A tryptophan in a loop is the most distinctive residue of this site, which belongs to a DUF1858 domain-containing protein from the FCB group. Around it lie a second tryptophan, a methionine and cysteine pair, and several glutamates. Every structure and outcome here is computed, with each verdict coming from a prediction and none from an experiment.

The target sequence, possibly one domain of the full protein, is: MITKDMWIEEILDKYSDAQKFLSEHGIVCVMCGEPVWGSLQEQMEEKGFSKDEQDNLVKELNEYLISHKITRKNTKRY

The starting design, a helical minibinder of 78 residues, is: DFYYERRLIYLARVFEKIKIKVRRGDPKAEDDLRRALKRIRRLIRELEAEAGSVVARILLIRAIRLYREVERVLIALQ

Computed backbone of the complex, before any changes:
């Protein structure tokens, strides 16, 4: 799953659905077609997230990706 | 045009931050330089695909110059 020290580009490569979740929580992932430079942690700190807020976001992001992956998998298995 | 130029400007800013790391002796600077080269090369390939555009040709020259500058710093670091 995702950890906060993963680079944004790595997250988007592995979990493209992560971009929607992160954007909705104030984390910009892409600028002019380029993944934002650096780790998810660096972006959260730049936006003023506390340590607890960072931990909560990563937890919720992973839960979101599991739920979204299950939904997508069922759609494609006809 | 503005999409590719903004991307090039962003990558140039990333390089300025990496140069600060190099000056401070940050051990992650070499990996950062390699990541930047990969992103600039991707931009160069996209600009090359924009055949016939004068703006794309100008931006291509600038992108190649940036690539060579980043490469020169990486070589000097090794």
């Amino acid at each position: 799953m995702i950890t906060k020290d993963m680079w944004i580009e790595e997250i988007l490569d592995k979990y493209s659905d992560a971009q929607k979740f992160l954007s909705e929580h104030g984390i910009v992932c892409v600028m002019c077609g380029e993944p934002v430079w650096g780790s998810l942690q660096e972006q959260m700190e730049e936006k003023g997230f506390s340590k607890d807020e960072q931990d909560n976001l990563v937890k919720e992001l992973n839960e979101y990706l599991i739920s979204h992956k299950i939904t997508r998998k069922n759609t494609k298995r006809y | 045009d503005f999409y590719y130029e903004r991307r090039l400007i962003y990558l140039a800013r990333v390089f300025e931050k990496i140069k600060i790391k190099v000056r401070r002796g940050d051990p992650k600077a070499e990996d950062d330089l390699r990541r930047a080269l990969k992103r600039i090369r991707r931009l160069i390939r996209e600009l090359e695909a924009e055949a016939g555009s004068v703006v794309a040709r100008i931006l291509l020259i600038r992108a190649i110059r940036l690539y060579r500058e980043v490469e020169r710093v990486l070589i000097a670091l090794q």

In the starting model, helices 1 and 2 of the binder meet the target loop running from Met31 to Trp37. On helix 1, Tyr3 and Arg6 lie against target Cys32, Arg7 forms a salt bridge with target Glu34, and Tyr10 hydrogen-bonds to the backbone of target Trp37. Binder Val14 and Ile18 also touch that tryptophan, as do Asp32, Arg35, Ala36 and Arg39 from helix 2. Binder Arg35, Arg39 and Arg42 pair with target glutamates. Each mutant is made from, and compared with, the best design so far, called the incumbent.

R39N underperforms the starting design in silico by a wide margin. Binder Arg39 forms salt bridges with target Glu9 and Glu34, hydrogen-bonds to the backbone of Pro35, and rests against Pro35 and Trp37. With asparagine there, the model cannot place the binder reliably. A short, neutral amide presumably lacks both the reach and the charge to tie these groups together, and the change is dropped.

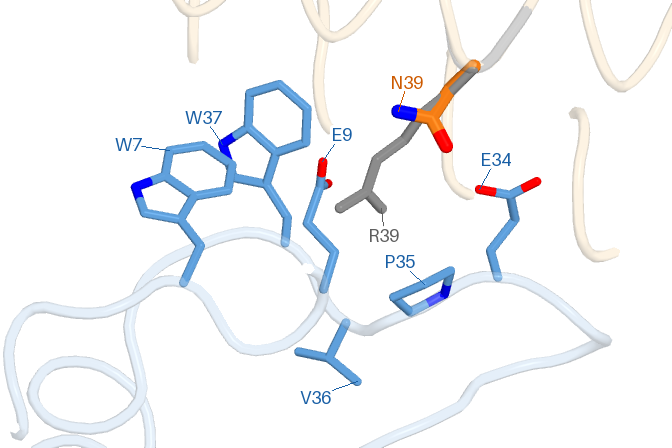
R39N is laid onto the incumbent's pose, with the old side chain in gray, the new one in orange, and target residues including Glu9, Glu34, Pro35 and Trp37 in blue. In every panel, a dashed line is a polar contact in that particular model; some don't hold up in repeat predictions, and the text doesn't count them.

The mutant combining Y10I, I18M, D32W and R35Y is predicted to bind far worse. All four original binder residues contact target Trp37, and Arg35 also touches target Trp7 and pairs with Glu10. Isoleucine cannot supply the hydroxyl of Tyr10, tyrosine lacks the charge of Arg35, and a tryptophan at position 32 may crowd the target's own. No dependable pose emerges, and the loss cannot be assigned to any one change.

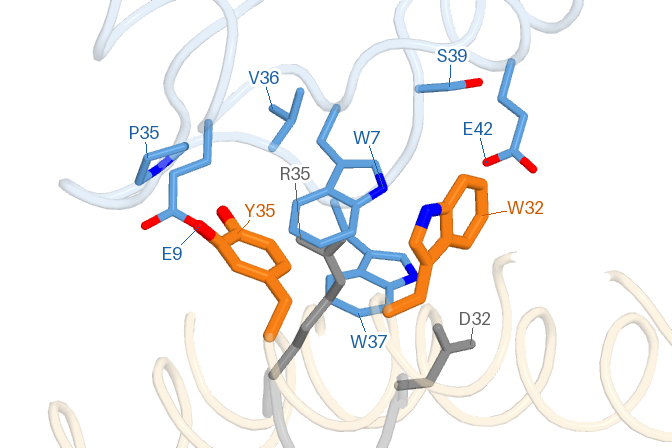
R35Y and D32W are shown with target Trp7, Glu9, Trp37 and Glu42.

R39F is strongly disfavored by the calculation. Phenylalanine could in principle cover target Pro35 and Trp37 as the arginine does, but it offers nothing to the glutamates or to the backbone of Pro35, and the binder's placement becomes uncertain. Taken with R39N, this suggests that neither polarity nor bulk alone can stand in for a long, positively charged side chain.

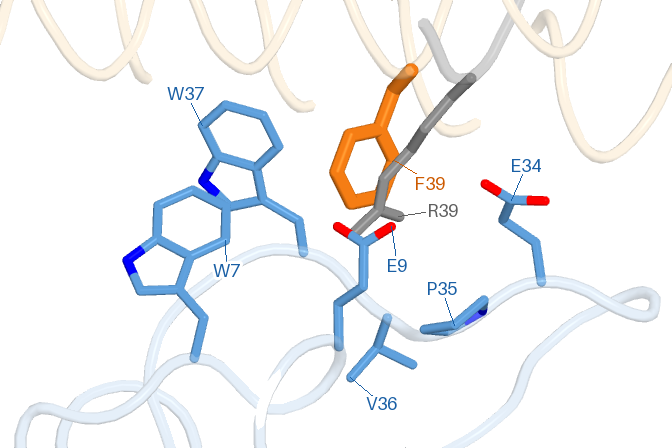
R39F is shown among target Glu9, Glu34, Pro35 and Trp37.

Together, Y3R, R35H, V54I and V73A perform about the same as the incumbent in silico. Binder Tyr3 hydrogen-bonds to the backbone of target Cys32 and lies along Cys32 and Gly33, whereas Arg3 only grazes Cys32. His35 stays against both target tryptophans but gives up the salt bridge to Glu10. Positions 54 and 73, on helix 3, have no lasting contact with the target. Elsewhere, binder Arg7 gains contact with target Gly33, and Arg39 settles against Glu9. The lost interactions seem dispensable in this combination, although gains may be masking losses. The starting design stays.

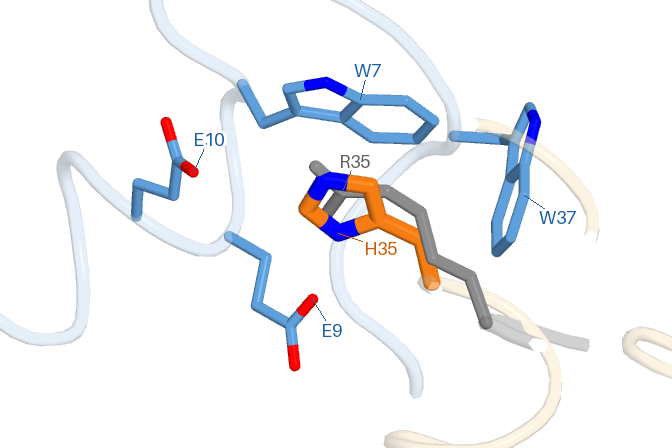
R35H appears beside target Trp7, Glu9, Glu10 and Trp37.

V70A is predicted to bind worse. Binder Val70 sits on helix 3 and does not steadily touch the target, yet the alanine mutant has no trustworthy pose. The contacts do not explain this. One possibility is that the valine helps support the binder's own fold.

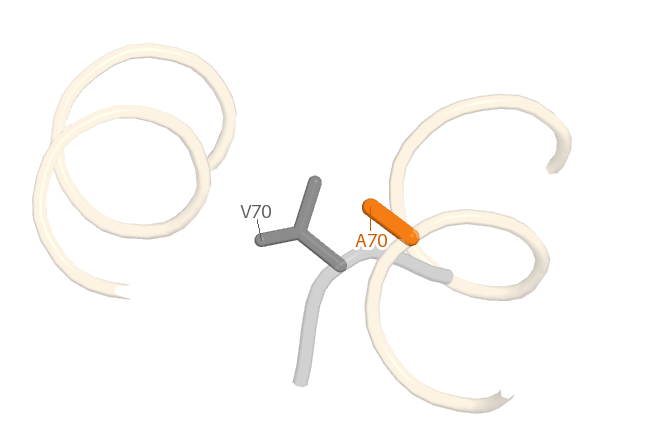
V70A is shown with no target residue close enough to draw.

The set Y3Q, R7H, R39Y and R42L underperforms badly in silico. In the incumbent, binder Arg7, Arg39 and Arg42 each form a salt bridge with target Glu34, while Tyr3 holds the backbone of Cys32. The mutant strips the positive charge from around that glutamate, and the model finds no convincing arrangement. Losing Arg39 might be enough, given the earlier single changes, so the cost of the other three is unknown.

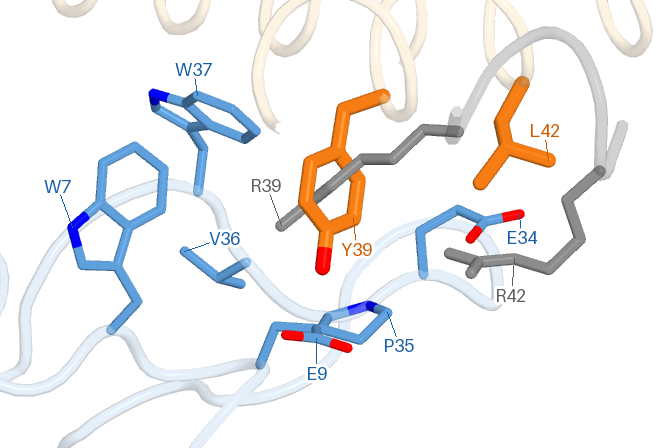
R39Y and R42L are drawn with target Glu9, Glu34, Pro35 and Trp37.

With Y3F, R7Y, R35E and R42K, the design is predicted to bind much worse. Binder position 3 loses its hydroxyl, and position 7 loses the charge that pairs with target Glu34, though Lys42 remains positive. Glu35 puts a negative charge where arginine had paired with target Glu10. Repulsion from this acidic surface is a plausible contributor, but with four changes and no reliable pose it remains an inference.

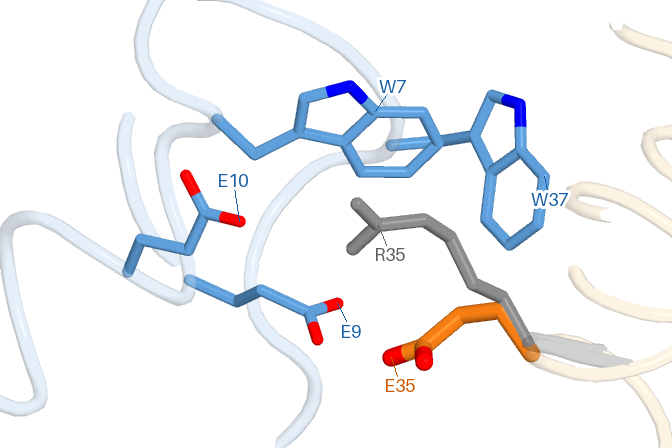
R35E is laid onto the incumbent's pose near target Trp7, Glu9, Glu10 and Trp37.

R6G outperforms the starting design in silico and becomes the incumbent. On helix 1, Arg6 leans on target Cys32, which glycine hardly reaches. Binder Arg7 gains contact with target Gly33, while Tyr3 no longer sits snugly against Cys32. Glycine usually destabilizes a helix, but removing the long side chain may let this stretch settle differently against the target loop.

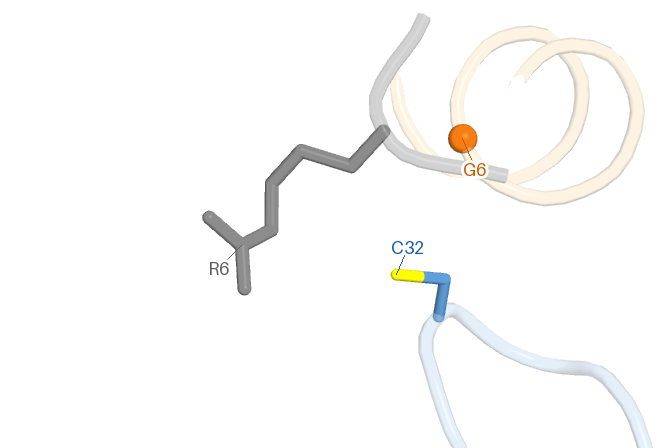
R6G is shown next to target Cys32.

R39A, made on the Gly6 incumbent, is disfavored by the calculation. Alanine only brushes target Glu34 and Trp37, so the salt bridges and the hydrogen bond to Pro35 disappear. Binder Asp32 also loses touch with Trp37. A small side chain thus joins the amide and the aromatic ring in falling short, consistent with a need for arginine's reach and charge. Arg39 is kept.

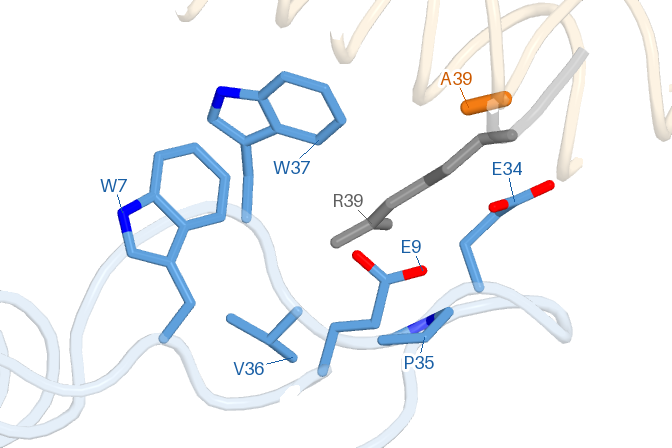
R39A appears with target Glu9, Glu34, Pro35 and Trp37.

F2Y leaves predicted binding essentially unchanged. Neither ring, at the start of binder helix 1, makes a persistent contact with the target, so the added hydroxyl has no evident partner there. The change is not carried forward.

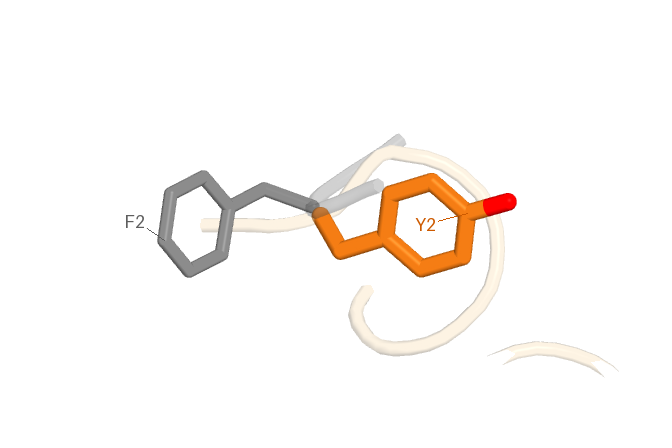
F2Y is shown without target residues, none being near enough to draw.

R42D comes out level with the incumbent in the calculation. Binder Arg42, on helix 2, pairs with target Glu9 in this design, having paired with Glu34 at the start. Aspartate makes no stable contact. That even a charge reversal is tolerated suggests a peripheral salt bridge, quite unlike those of Arg39. With nothing gained, Arg42 stays.

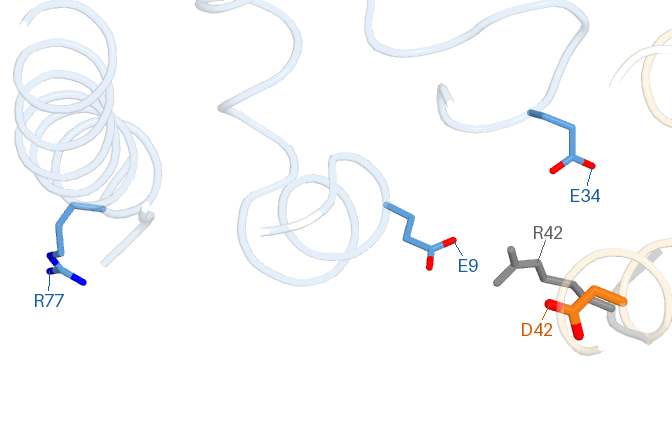
R42D is drawn with target Glu9, Glu34 and Arg77.

K17M is predicted to bind better and is carried forward. Neither lysine nor methionine at this helix 1 position steadily touches the target, so the contacts offer no explanation. Methionine suits helices and may help organize the neighboring binder residues Val14 and Ile18, but that is conjecture.

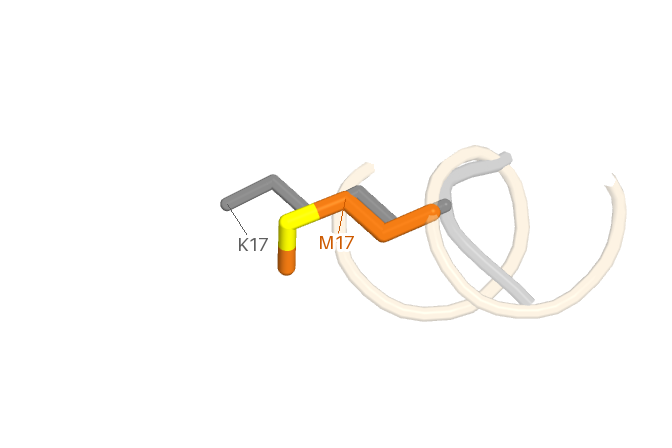
K17M appears with no target residue within drawing range.

G25R makes no appreciable difference in silico. The position lies in a binder loop, and neither residue engages the target. Extra positive charge seems to bring little when it has no glutamate to pair with. The incumbent remains the design carrying R6G and K17M.

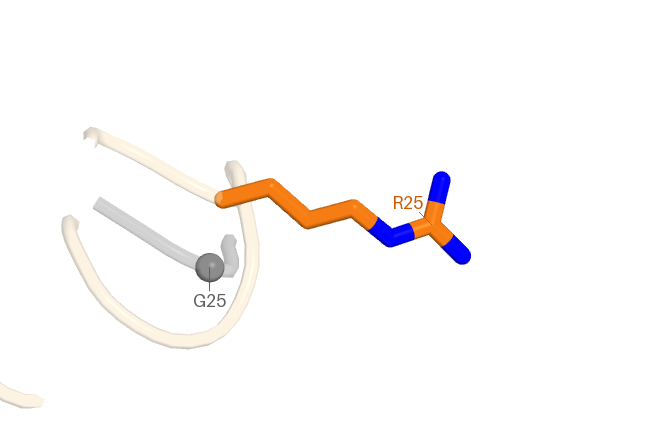
G25R is shown, with the target too distant to be drawn.

G6R underperforms the incumbent in silico. It restores the starting residue on helix 1, and here the arginine, like the glycine, makes only glancing contact with target Cys32. The contacts therefore say little about the cause. Still, the comparison has now run in both directions, and both favor glycine, which is retained.

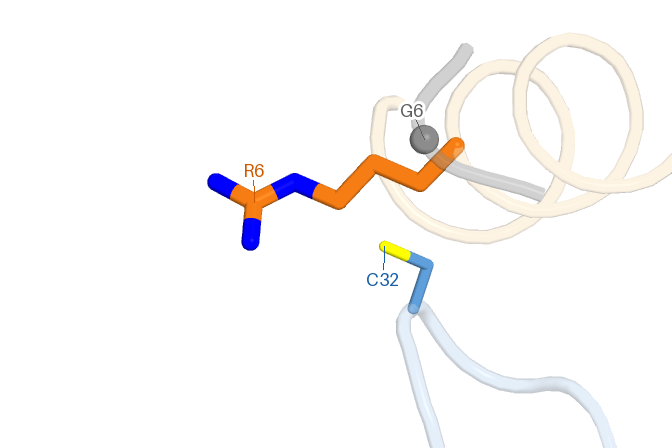
G6R is shown beside target Cys32.

The combination of D32E, A36L, E48R and V73A is favored by the calculation, and all four changes enter the incumbent. Binder Asp32 touches target Trp37, while the longer Glu32 hydrogen-bonds to it and also reaches Trp7, despite coming near the like charge of target Glu42. Binder Ala36 by now scarcely meets Trp37, whereas Leu36 sits against it. Position 48 on helix 2 and position 73 on helix 3 have no steady contact before or after. A closer fit around the tryptophan is the likeliest explanation, though no mutant isolates any of these changes.

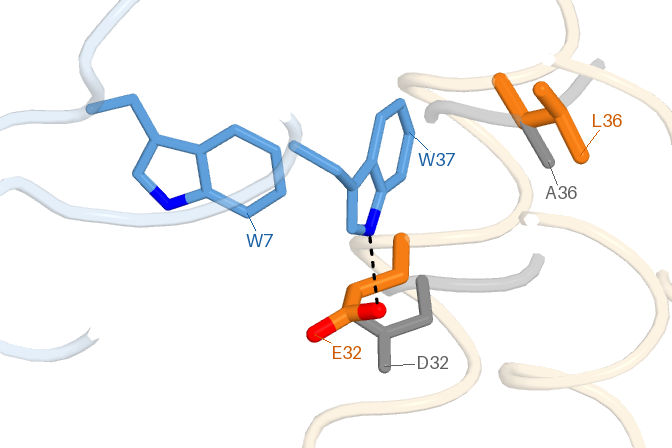
D32E and A36L are shown with target Trp7 and Trp37.

R7M, Y10F, E32K and R35E together are predicted to bind far worse. In the incumbent, binder Arg7 pairs with target Glu34 and Arg35 with Glu10, while Tyr10 and Glu32 both hydrogen-bond to Trp37. Methionine and phenylalanine keep much of the original bulk without the polar groups, and the other two changes reverse charges. The model gives no credible pose. Disrupted polar pairing is a reasonable reading, but the individual costs cannot be separated.

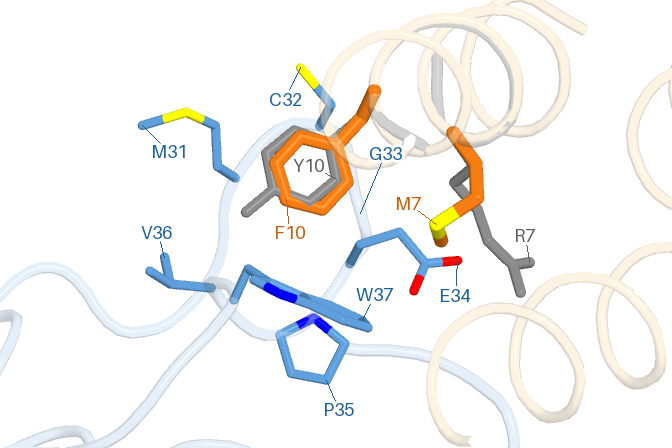
Y10F and R7M are laid onto the incumbent's pose along the target residues from Met31 to Trp37.

The mutant carrying Y4W, G6Q, R7Y and I18A is heavily disfavored in silico. All four changes lie on helix 1. Position 4 stays out of steady contact, and Gln6, like glycine, just skims target Cys32. Tyr7 lies against target Cys32 and Glu34 but cannot form the salt bridge, and Ala18 no longer reaches Trp37. The effects spread: binder Tyr10 and Leu11 lose contact with Glu34, Glu32 loses its hydrogen bond to Trp37, and binder Glu46 comes close to the like charge of Glu34. New contacts from binder Tyr3 to Cys32 and from Tyr10 to Trp37 do not compensate. A poorer fit at both Glu34 and Trp37 probably underlies the result.

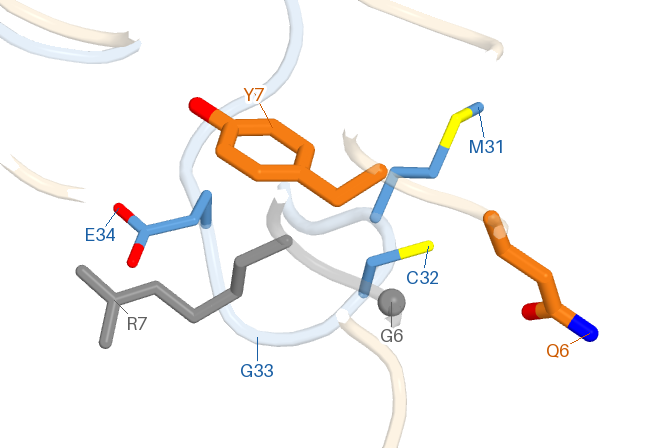
R7Y and G6Q are drawn with target Met31, Cys32, Gly33 and Glu34.

L11G underperforms the incumbent sharply in silico. Binder Leu11, in the middle of helix 1, rests against target Glu34, and with glycine the model cannot settle on a pose. The change removes that contact and may also loosen the helix that presents Arg7 and Tyr10. The benefit of glycine at position 6 evidently does not extend to this position.

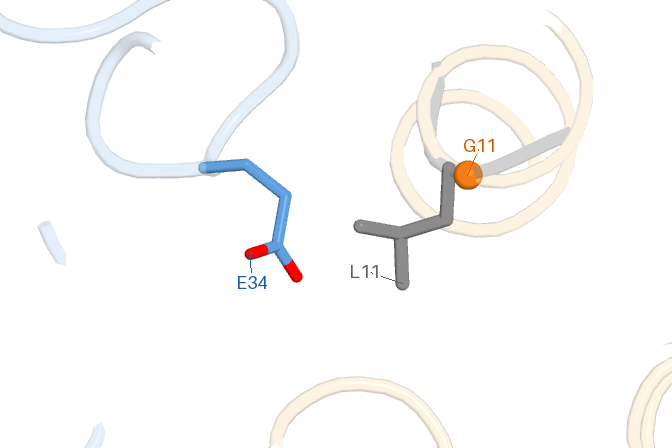
L11G is laid onto the incumbent's pose beside target Glu34.

The best design overall carries R6G, K17M, D32E, A36L, E48R and V73A. It is predicted to bind far better than the starting design, and its interface is modelled with confidence.

Its sequence is: DFYYEGRLIYLARVFEMIKIKVRRGDPKAEDELRRLLKRIRRLIRELRAEAGSVVARILLIRAIRLYREVERALIALQ

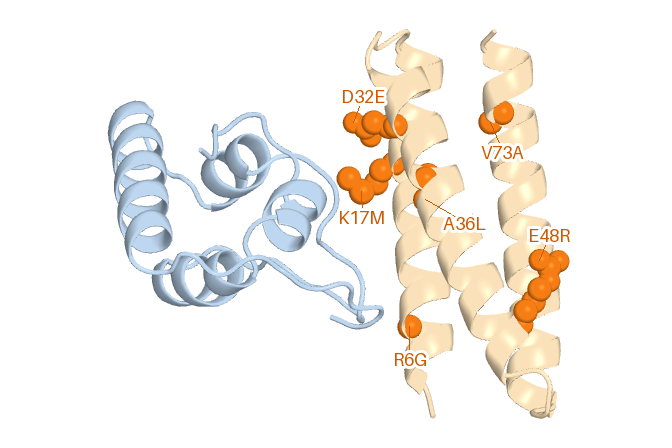
The whole final complex is shown with the target in pale blue, the binder in pale orange, and the side chains that differ from the start as orange spheres.

The predictions favor a binder that surrounds target Trp37 and meets the nearby glutamates with well-placed positive charges. The clearest requirement is binder Arg39, which links target Glu9, Glu34, Pro35 and Trp37, and for which asparagine, phenylalanine and alanine are all poor substitutes. On helix 1, the favored design has Leu11 against target Glu34, Arg7 paired with that glutamate, and Tyr10 hydrogen-bonded to the loop backbone. Around Trp37 it places nonpolar Val14, Ile18 and Leu36, a hydrogen-bonding Glu32, and Arg35, which also pairs with target Glu10. Of these, only positions 11 and 39 are tested singly, so the case for the others rests on modelled contacts and combined changes.

The calculation also prefers glycine to arginine at binder position 6, methionine to lysine at 17, and valine to alanine at 70, for reasons the contacts leave open. It is indifferent to the changes tried at 2, 25 and 42. What it argues against is replacing Arg39, cutting Leu11 down to glycine, and combinations that remove the charge at position 7, make position 35 acidic, or thin the nonpolar cover over target Trp37.